# Shaping a nanobody against a DUF4258 protein

The target is a DUF4258 domain-containing protein from Clostridiaceae: MIEQLAEKMIRKKINEGDFDVTEHAMARMTERKIDFNKVLDCIIKGKTVEFQTDRRINDIKVLFQEATDKKPEIYTVVAALDTPLIITVCRTKEEVWECIDNVLQRRERYKR

The starting nanobody, numbered sequentially along its chain, is: QWQLVESGGGLVQAGGSLRLSCTASGFIIGLVVAGWYRQTAGNEREWVAFIIPGGRTFYADSVKGRFTISRDNAKNTVYLQMNSLKPEDTAVYYCATYNGLEGGITSWGQGTPVTVSS

Predicted complex (target, then binder):
Amino acid sequence: MIEQLAEKMIRKKINEGDFDVTEHAMARMTERKIDFNKVLDCIIKGKTVEFQTDRRINDIKVLFQEATDKKPEIYTVVAALDTPLIITVCRTKEEVWECIDNVLQRRERYKR
Amino acid sequence: QWQLVESGGGLVQAGGSLRLSCTASGFIIGLVVAGWYRQTAGNEREWVAFIIPGGRTFYADSVKGRFTISRDNAKNTVYLQMNSLKPEDTAVYYCATYNGLEGGITSWGQGTPVTVSS
């Protein structure tokens, strides 16, 4: 429930252009040659594949996979702050992620 | 019909300045994410700077302190002020926008070439 509210808030704020980006995420976009527009598409049009929640400190991060009819190759991590914060952009690794019905799932040995 | 028209490119000596402009028609530039990309021959496009509707700006490390992105909503125009230009800034510069409110529509300009001679 709280994770679903965070997801909706992030997408609403990203649609409105009300967000921030870490220096780390900007470096990843440059290094991996991922267009800024593709990062936004990933959040707006992509699927939520994971929540990383620490309720002790009200820390909720949402992982969005890219929108595609093929195997997803990138995902974006966004912190659910009052101004949502794009934390990083990652390319998927098959050793960490498997794809079932076009949705990334973290392999058992890498689950938190 | 939605269009972006860039201008301001050209030939300039190292240490010089140029101001690129990108004027939108068919949509309001202040309601979208707008930015500049550049591409050198034989390489992929790389992002340079972008500005979000709330006015916050972001810069690639290679241009921080030398380039400034800005927006004039009355003219429906985004600018890139390029100072202290170096030969490695030579590229075709593209304006691009992303409109999340329209379901994620991206618009690109035709590009404006910038050449920085030593």
């Amino acid at each position: 429930m709280i994770e679903q509210l965070a997801e909706k808030m992030i997408r609403k704020k990203i649609n409105e252009g009300d967000f921030d980006v870490t220096e780390h995420a900007m470096a990843r976009m440059t290094e991996r040659k991922i267009d800024f527009n593709k990062v936004l598409d990933c959040i707006i049009k992509g699927k939520t594949v994971e929540f990383q929640t620490d309720r002790r400190i009200n820390d909720i991060k949402v992982l969005f996979q890219e929108a595609t009819d093929k195997k997803p190759e990138i995902y974006t991590v966004v912190a659910a702050l009052d101004t949502p914060l794009i934390i990083t952009v990652c390319r998927t690794k098959e050793e960490v992620w498997e794809c079932i019905d076009n949705v990334l799932q973290r392999r058992e040995r890498y689950k938190r | 019909q939605w269009q972006l028209v860039e201008s301001g490119g050209g030939l300039v000596q190292a240490g010089g300045s140029l101001r690129l402009s990108c004027t939108a028609s068919g949509f309001i530039i202040g309601l979208v994410v707008a930015g500049w990309y550049r591409q050198t021959a034989g390489n992929e496009r790389e992002w340079v700077a972008f500005i979000i509707p709330g006015g916050r700006t972001f810069y690639a490390d290679s241009v921080k302190g030398r380039f400034t992105i800005s927006r004039d909503n009355a003219k429906n125009t985004v600018y890139l002020q390029m100072n202290s230009l170096k030969p490695e800034d030579t590229a075709v510069y593209y304006c691009a926008t992303y409109n999340g409110l329209e379901g994620g529509i991206t618009s690109w300009g035709q590009g404006t070439p910038v050449t920085v001679s030593s």

All structures here are computed, and every verdict on binding comes from a predicted score for the interface rather than a measurement.

## CDR2 and the target loop at G17

The first variant makes the replacement I52N in the binder's CDR2, where isoleucine rests against the target's F19. It is predicted to bind better. N52 forms hydrogen bonds to the backbone of target G17 and F19, while the binder's F58 gains contact with F19 and D20. Loops often leave backbone groups available, and a small amide probably suits them better than a hydrocarbon does. This variant becomes the template, the best design so far, on which further replacements are made.

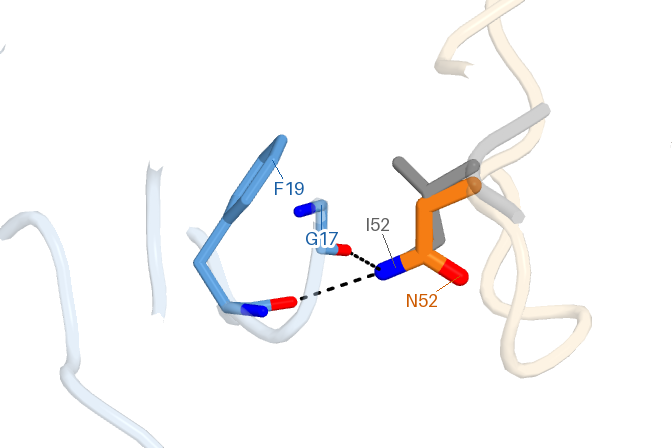
I52N beside target G17 and F19, with the old side chain gray, the new one orange and target residues blue. The close-ups each come from a single predicted structure, whose polar contacts are dashed; the text counts only contacts that most of the models share.

## Across the three CDRs

G103R and G104D replace a pair of CDR3 glycines. G103 grazes the target's K45, and the backbone of G104 hydrogen-bonds to it. The variant ranks far lower and is dropped. It has no reliably predicted placement on the target, so its contacts cannot be read. The loop may need glycine's flexibility or small size, but neither replacement can be blamed alone.

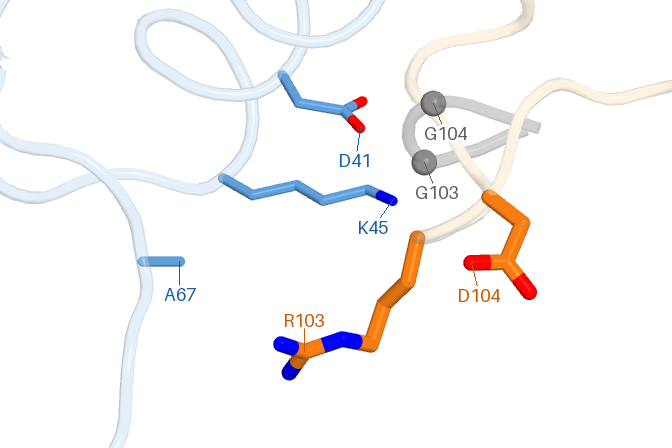
G103R and G104D laid onto the template's pose, near target D41, K45 and A67.

In CDR1, I28T alters a residue with no lasting contact with the target. Predicted affinity is essentially unchanged, and the template keeps I28. Threonine does not engage the target either, which suggests that this position contributes little to the interface.

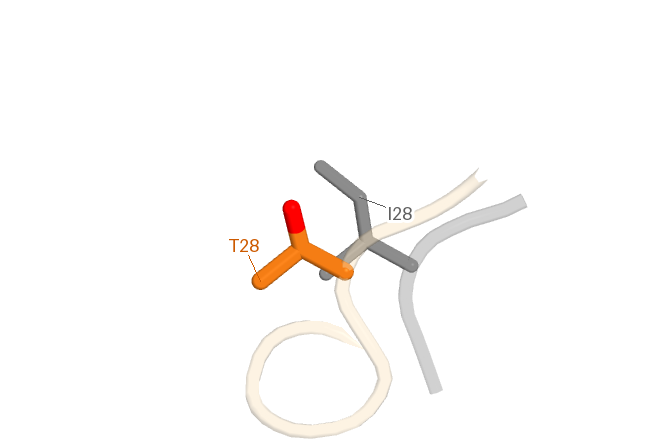
I28T, with no target residue near enough to draw.

G54K adds a long, positively charged side chain at a CDR2 glycine that makes no consistent target contact. The modelled interaction gets stronger, and K54 joins the template. The lysine lies against target D18, and the binder's D61 gains contact with target T30. No salt bridge appears at K54, so the gain may come from added contact surface and a looser attraction to the acidic loop.

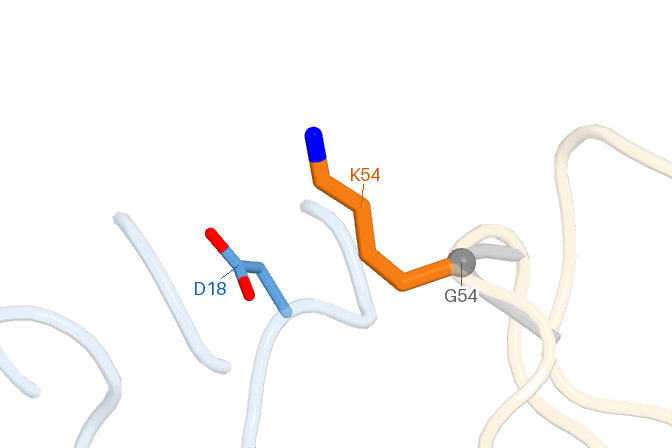
G54K beside target D18.

The next variant carries I105R in CDR3, where isoleucine leans on the target's N37. It is inferior by the score, so I105 stays. Arginine finds no steady partner, and binder D61 leaves target T30, although binder V33 gains target L40. Either the lost contacts or the introduction of a long, charged side chain could be responsible.

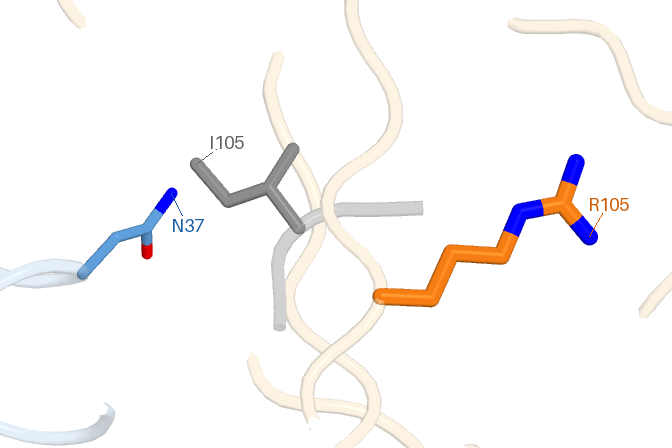
I105R beside target N37.

## The target loop around D18

N52L exchanges the binder's amide, bonded to the backbone of target G17 and F19, for a hydrocarbon of similar size. Predicted affinity decreases, and the template retains N52. Leucine touches F19 but cannot make those hydrogen bonds, and the binder's W47 and R56 also lose contacts. New bonds elsewhere, including a salt bridge from binder K54 to target D18, apparently do not compensate.

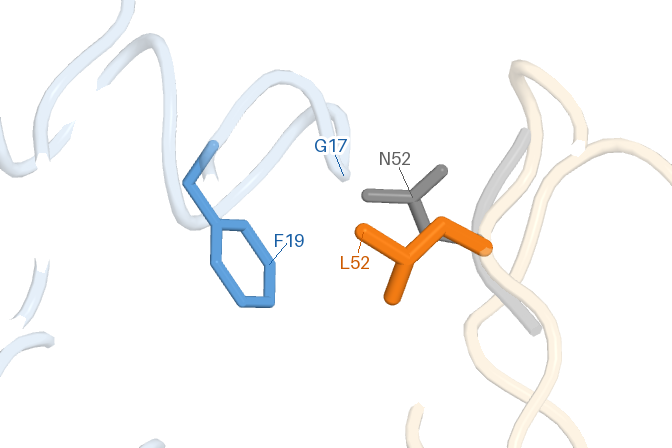
N52L beside target G17 and F19.

K54R keeps the positive charge of the binder residue lying against target D18 but changes its tip. This variant is predicted to bind worse, so lysine remains. Arginine preserves the contact and adds a salt bridge to D18, while binder W47 loses target M29. The contacts do not readily explain the result, a reminder that an extra salt bridge need not improve a design.

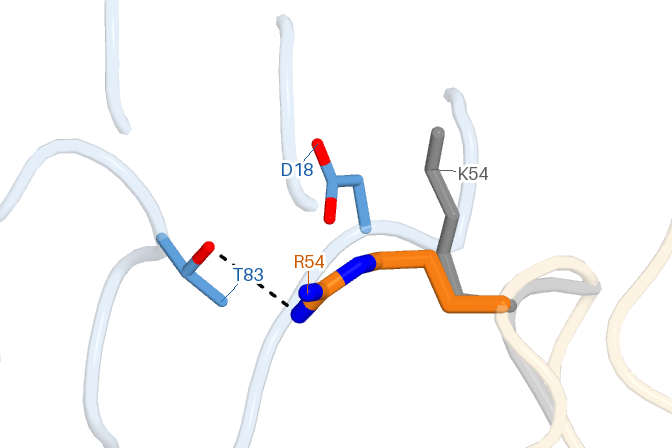
K54R with target D18 and T83.

## The CDR1 and CDR3 margins

One variant combines L31K, at a CDR1 residue with no regular target partner, and I105H, at the CDR3 residue touching target N37. It ranks about level with the template and is not adopted. K31 only brushes target E16, and H105 makes no persistent contact. Both positions may be tolerant, though opposing effects could also cancel.

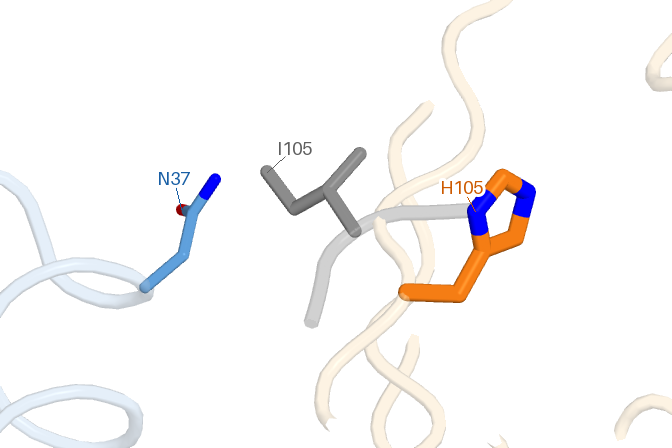
I105H, one of the paired replacements, beside target N37.

## The patch around target M26 and F36

F58M puts a flexible chain in place of a CDR2 ring that contacts target F19, D20, V21, M26 and F36. The modelled interaction gets much weaker, and F58 stays. The prediction settles on no dependable binding arrangement. Methionine is hydrophobic too, so this patch probably needs the breadth and rigidity of a ring as well as a nonpolar surface.

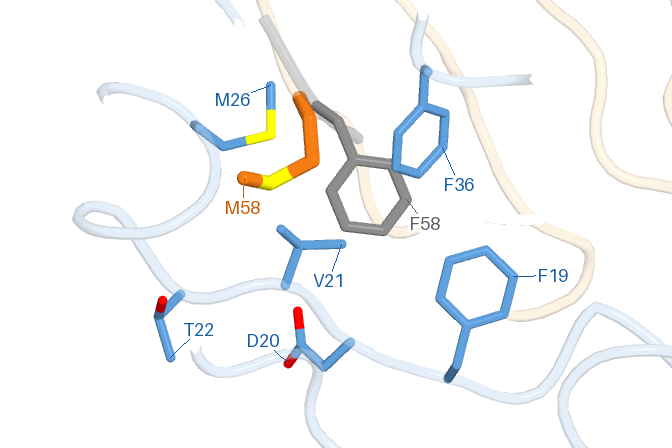
F58M with target F19, D20, V21, T22, M26 and F36.

F58Y instead adds a hydroxyl to the ring covering that same patch. Predicted affinity holds about steady, and the template is unchanged. Tyrosine still sits against target V21, M26 and F36, and it hydrogen-bonds to D20 and the backbone of F19. The ring seems to preserve the fit, while the new bonds may only repay the cost of taking the hydroxyl out of water.

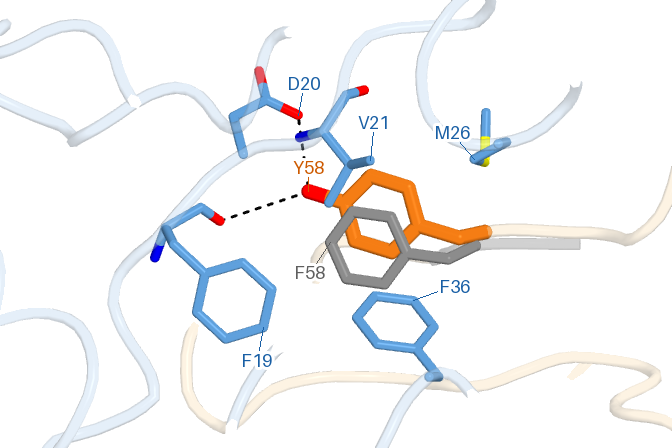
F58Y among target F19, D20, V21, M26 and F36.

## Contacts near target F19 and N37

N52I and I105Y come together, altering the binder residues that respectively bond to the target backbone at G17 and F19 and touch target N37. The pair ranks lower and is set aside. I52 meets F19 without the hydrogen bonds, Y105 has no stable partner, and the binder's W47, F58 and D61 lose contacts. The missing bonds are a plausible cause, although this variant cannot separate the replacements.

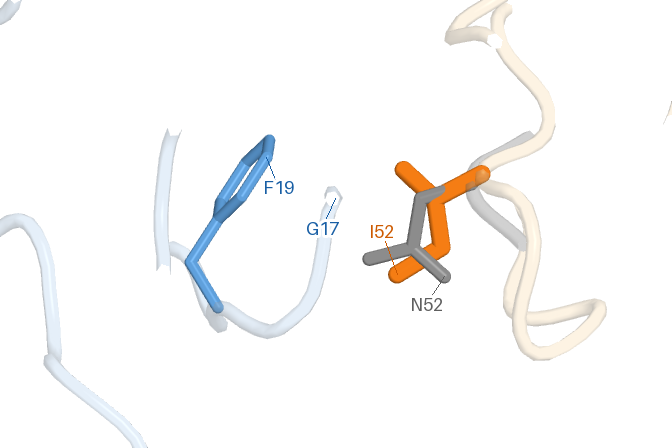
N52I, one of the paired replacements, beside target G17 and F19.

I105H is now made alone, at the binder isoleucine resting on target N37. The score shows no real difference, and the template keeps isoleucine. Histidine gives up N37, binder D61 leaves target T30, and binder R45 gains a salt bridge to target D35. Since I105R loses the same contacts, its penalty more likely reflects arginine's charge or length.

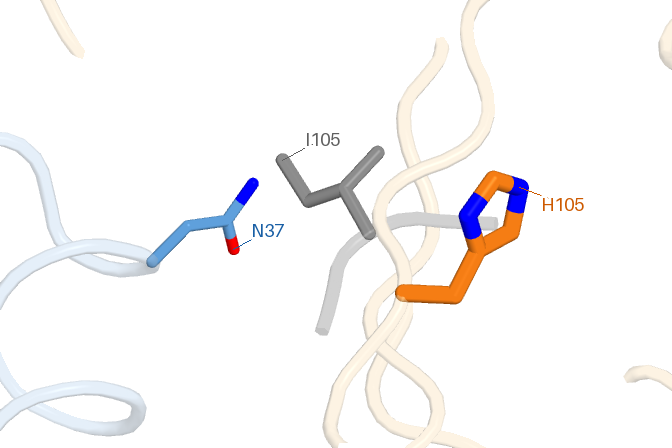
I105H alone, beside target N37.

N52I on its own restores the binder's starting residue in place of the amide that bonds to target G17 and F19. The variant is predicted to bind worse and is not retained. Isoleucine touches only F19, and binder K54 again gains a salt bridge to target D18. With leucine and isoleucine both trailing asparagine, hydrogen bonding to the backbone is the likeliest basis of the preference.

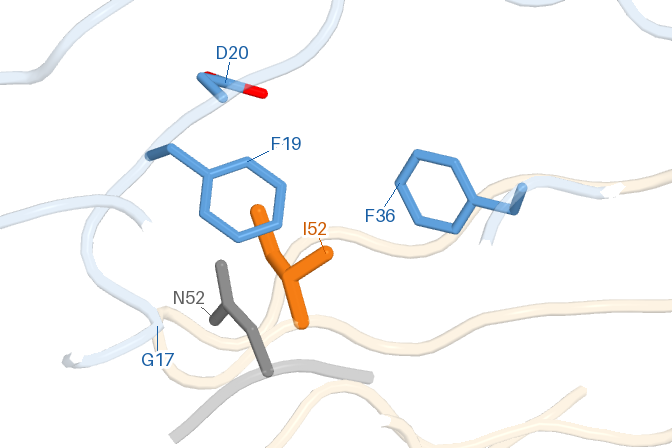
N52I with target G17, F19, D20 and F36.

R56W replaces a CDR2 arginine that forms a salt bridge with target D20, while G104D replaces a CDR3 glycine in light contact with target D41 and K45. The modelled interaction weakens, and neither is carried forward. W56 spreads over target F19, D20 and T83, and D104 brings its negative charge close to D41. The lost bridge, the repulsion or both may outweigh the new packing.

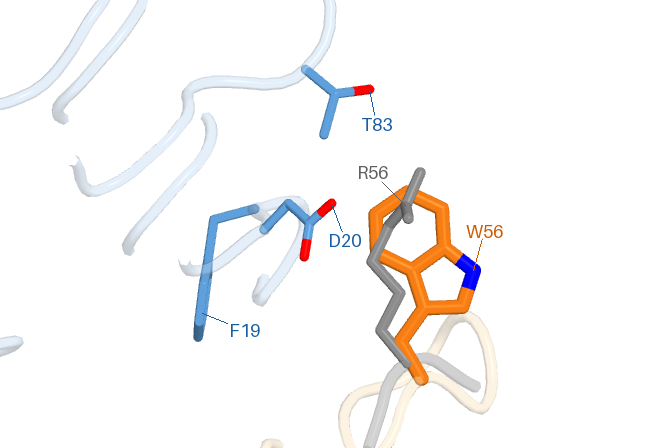
R56W, one of the paired replacements, with target F19, D20 and T83.

## CDR1 and the target helix at L40

V32A shortens a CDR1 side chain that has no sustained contact with the target. The variant is superior by the score and becomes the template. Alanine makes no direct contact either, but binder V33 gains target L40, binder Y37 bonds to the backbone of target F36, and binder R45 bridges to target D35. Contacts from binder D61 and G103 are lost. The benefit looks indirect, perhaps because a smaller residue lets its neighbors settle differently.

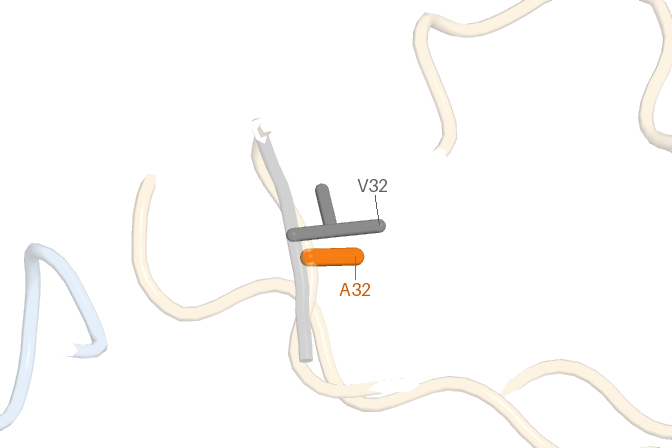
V32A, with no target residue within drawing range.

Next, V33N changes a binder valine lying against target F19 and L40, and G103Q changes a binder glycine that skims target K45. Predicted affinity decreases sharply, so the template stands. N33 keeps L40 but loses F19, and the backbone of Q103 bonds to K45. Binder T106 also loses its bond to target N37. An amide may suit those hydrophobic neighbors poorly, though removing the glycine could matter as much.

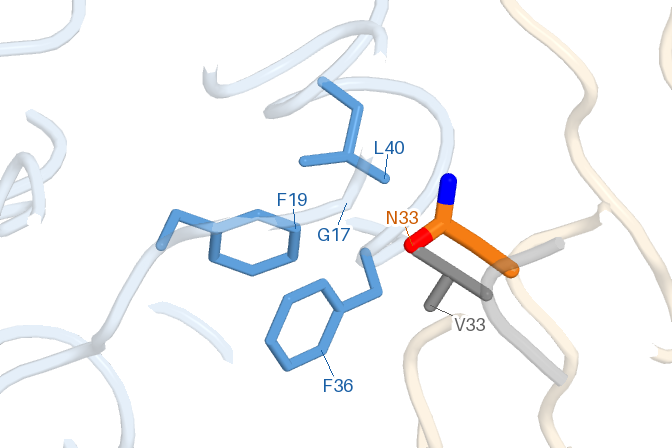
V33N, one of the paired replacements, with target G17, F19, F36 and L40.

## CDR3 and CDR2 against the target's helices

L101A and T106E both lie in CDR3, where leucine just reaches target N15 and threonine hydrogen-bonds to target N37. Predicted affinity increases, and both enter the template. A101 forms a backbone-to-backbone hydrogen bond with N15, and E106 maintains a bond to N37. Binder E44 gains target K33, while binder Y98 loses target I44. The smaller alanine may let the loop approach more closely, but the credit belongs to the pair.

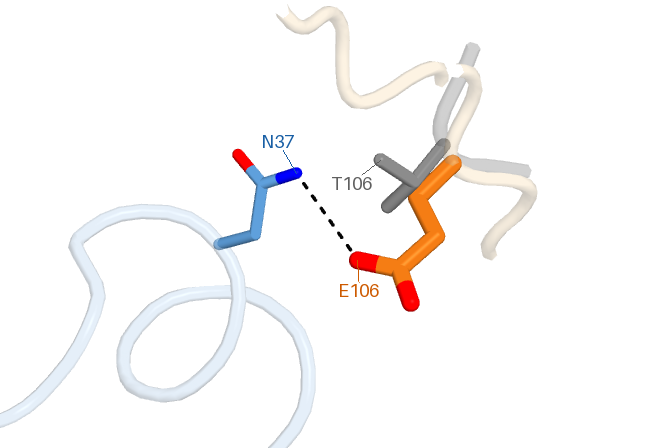
T106E, one of the paired replacements, beside target N37.

F58I places a branched aliphatic side chain where the CDR2 ring spans target F19, D20, V21, M26 and F36. It is far inferior by the score and is discarded. Isoleucine reaches only target V21 and E23, and the binder shifts, pulling its V33 from target L40 and its Y37 from target D35 and F36. Together with the methionine and tyrosine variants, this suggests that an aromatic ring here anchors the binding orientation.

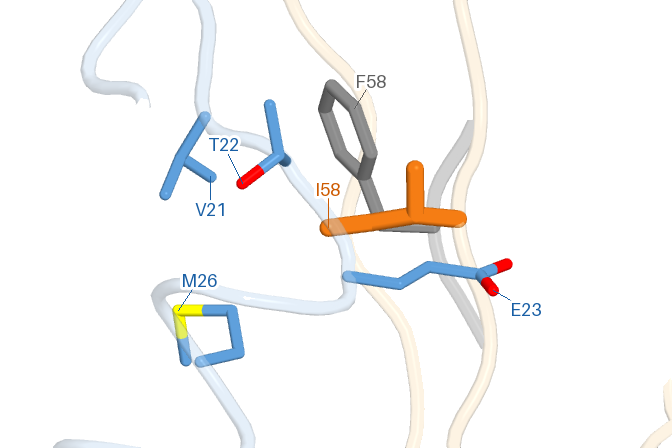
F58I with target V21, T22, E23 and M26, the template laid onto the variant's pose.

G100P and G103L replace CDR3 glycines in faint contact with the target, the former at N15 and the latter at I44 and K45. The variant is predicted to bind much worse and is not kept. P100 presses against N15, L103 finds no steady partner, and the binder's E44, R45 and N52 lose contacts. Proline's rigidity or leucine's bulk may distort the loop, but their effects are not separated.

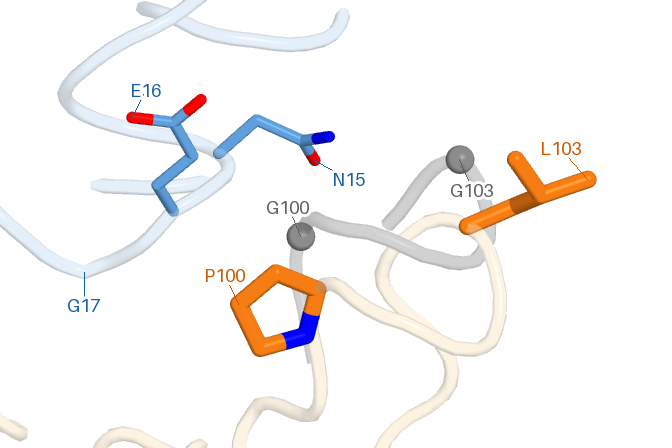
G100P and G103L, with target N15, E16 and G17.

## The whole interface

The best design carries V32A, I52N, G54K, L101A and T106E. It ranks far higher than the starting nanobody, and its interface is predicted with confidence.

Its sequence is: QWQLVESGGGLVQAGGSLRLSCTASGFIIGLAVAGWYRQTAGNEREWVAFINPKGRTFYADSVKGRFTISRDNAKNTVYLQMNSLKPEDTAVYYCATYNGAEGGIESWGQGTPVTVSS

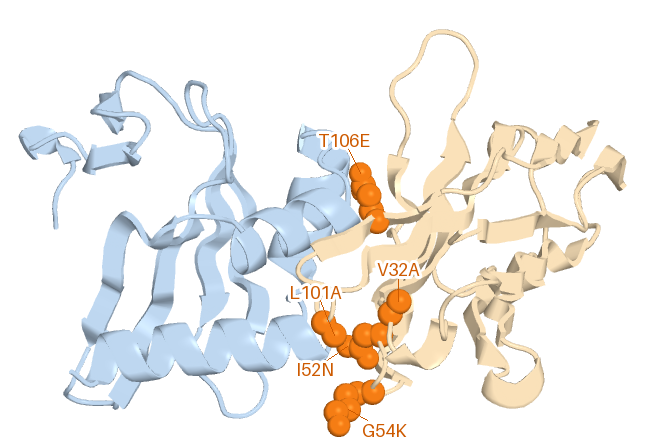
The final complex, with the target pale blue, the binder pale orange and side chains that differ from the start as orange spheres.

The predictions favor a binder whose CDR2 closely matches the target loop from G17 to V21. Binder position 58 needs an aromatic ring, phenylalanine or tyrosine, reaching across to target M26 and F36. Asparagine is preferred at 52, where it bonds to the loop's backbone, and lysine outranks both glycine and arginine at 54, beside target D18.

Around this core, the binder's V33, W47, F50 and Y98 cover a largely hydrophobic surface that includes target F36 and L40, while its R45 and K64 pair with target D35 and E23. None of these binder residues is varied alone, so their roles are inferred from the model. The predictions also favor alanine at binder position 32 and the combination of A101 and E106, facing target N15 and N37.

In the binder, they disfavor aliphatic side chains at 52, loss of the ring at 58 and arginine at 105. Every variant that replaces a CDR3 glycine at 100, 103 or 104 also ranks lower, always with a second replacement present, so keeping those glycines is the cautious choice.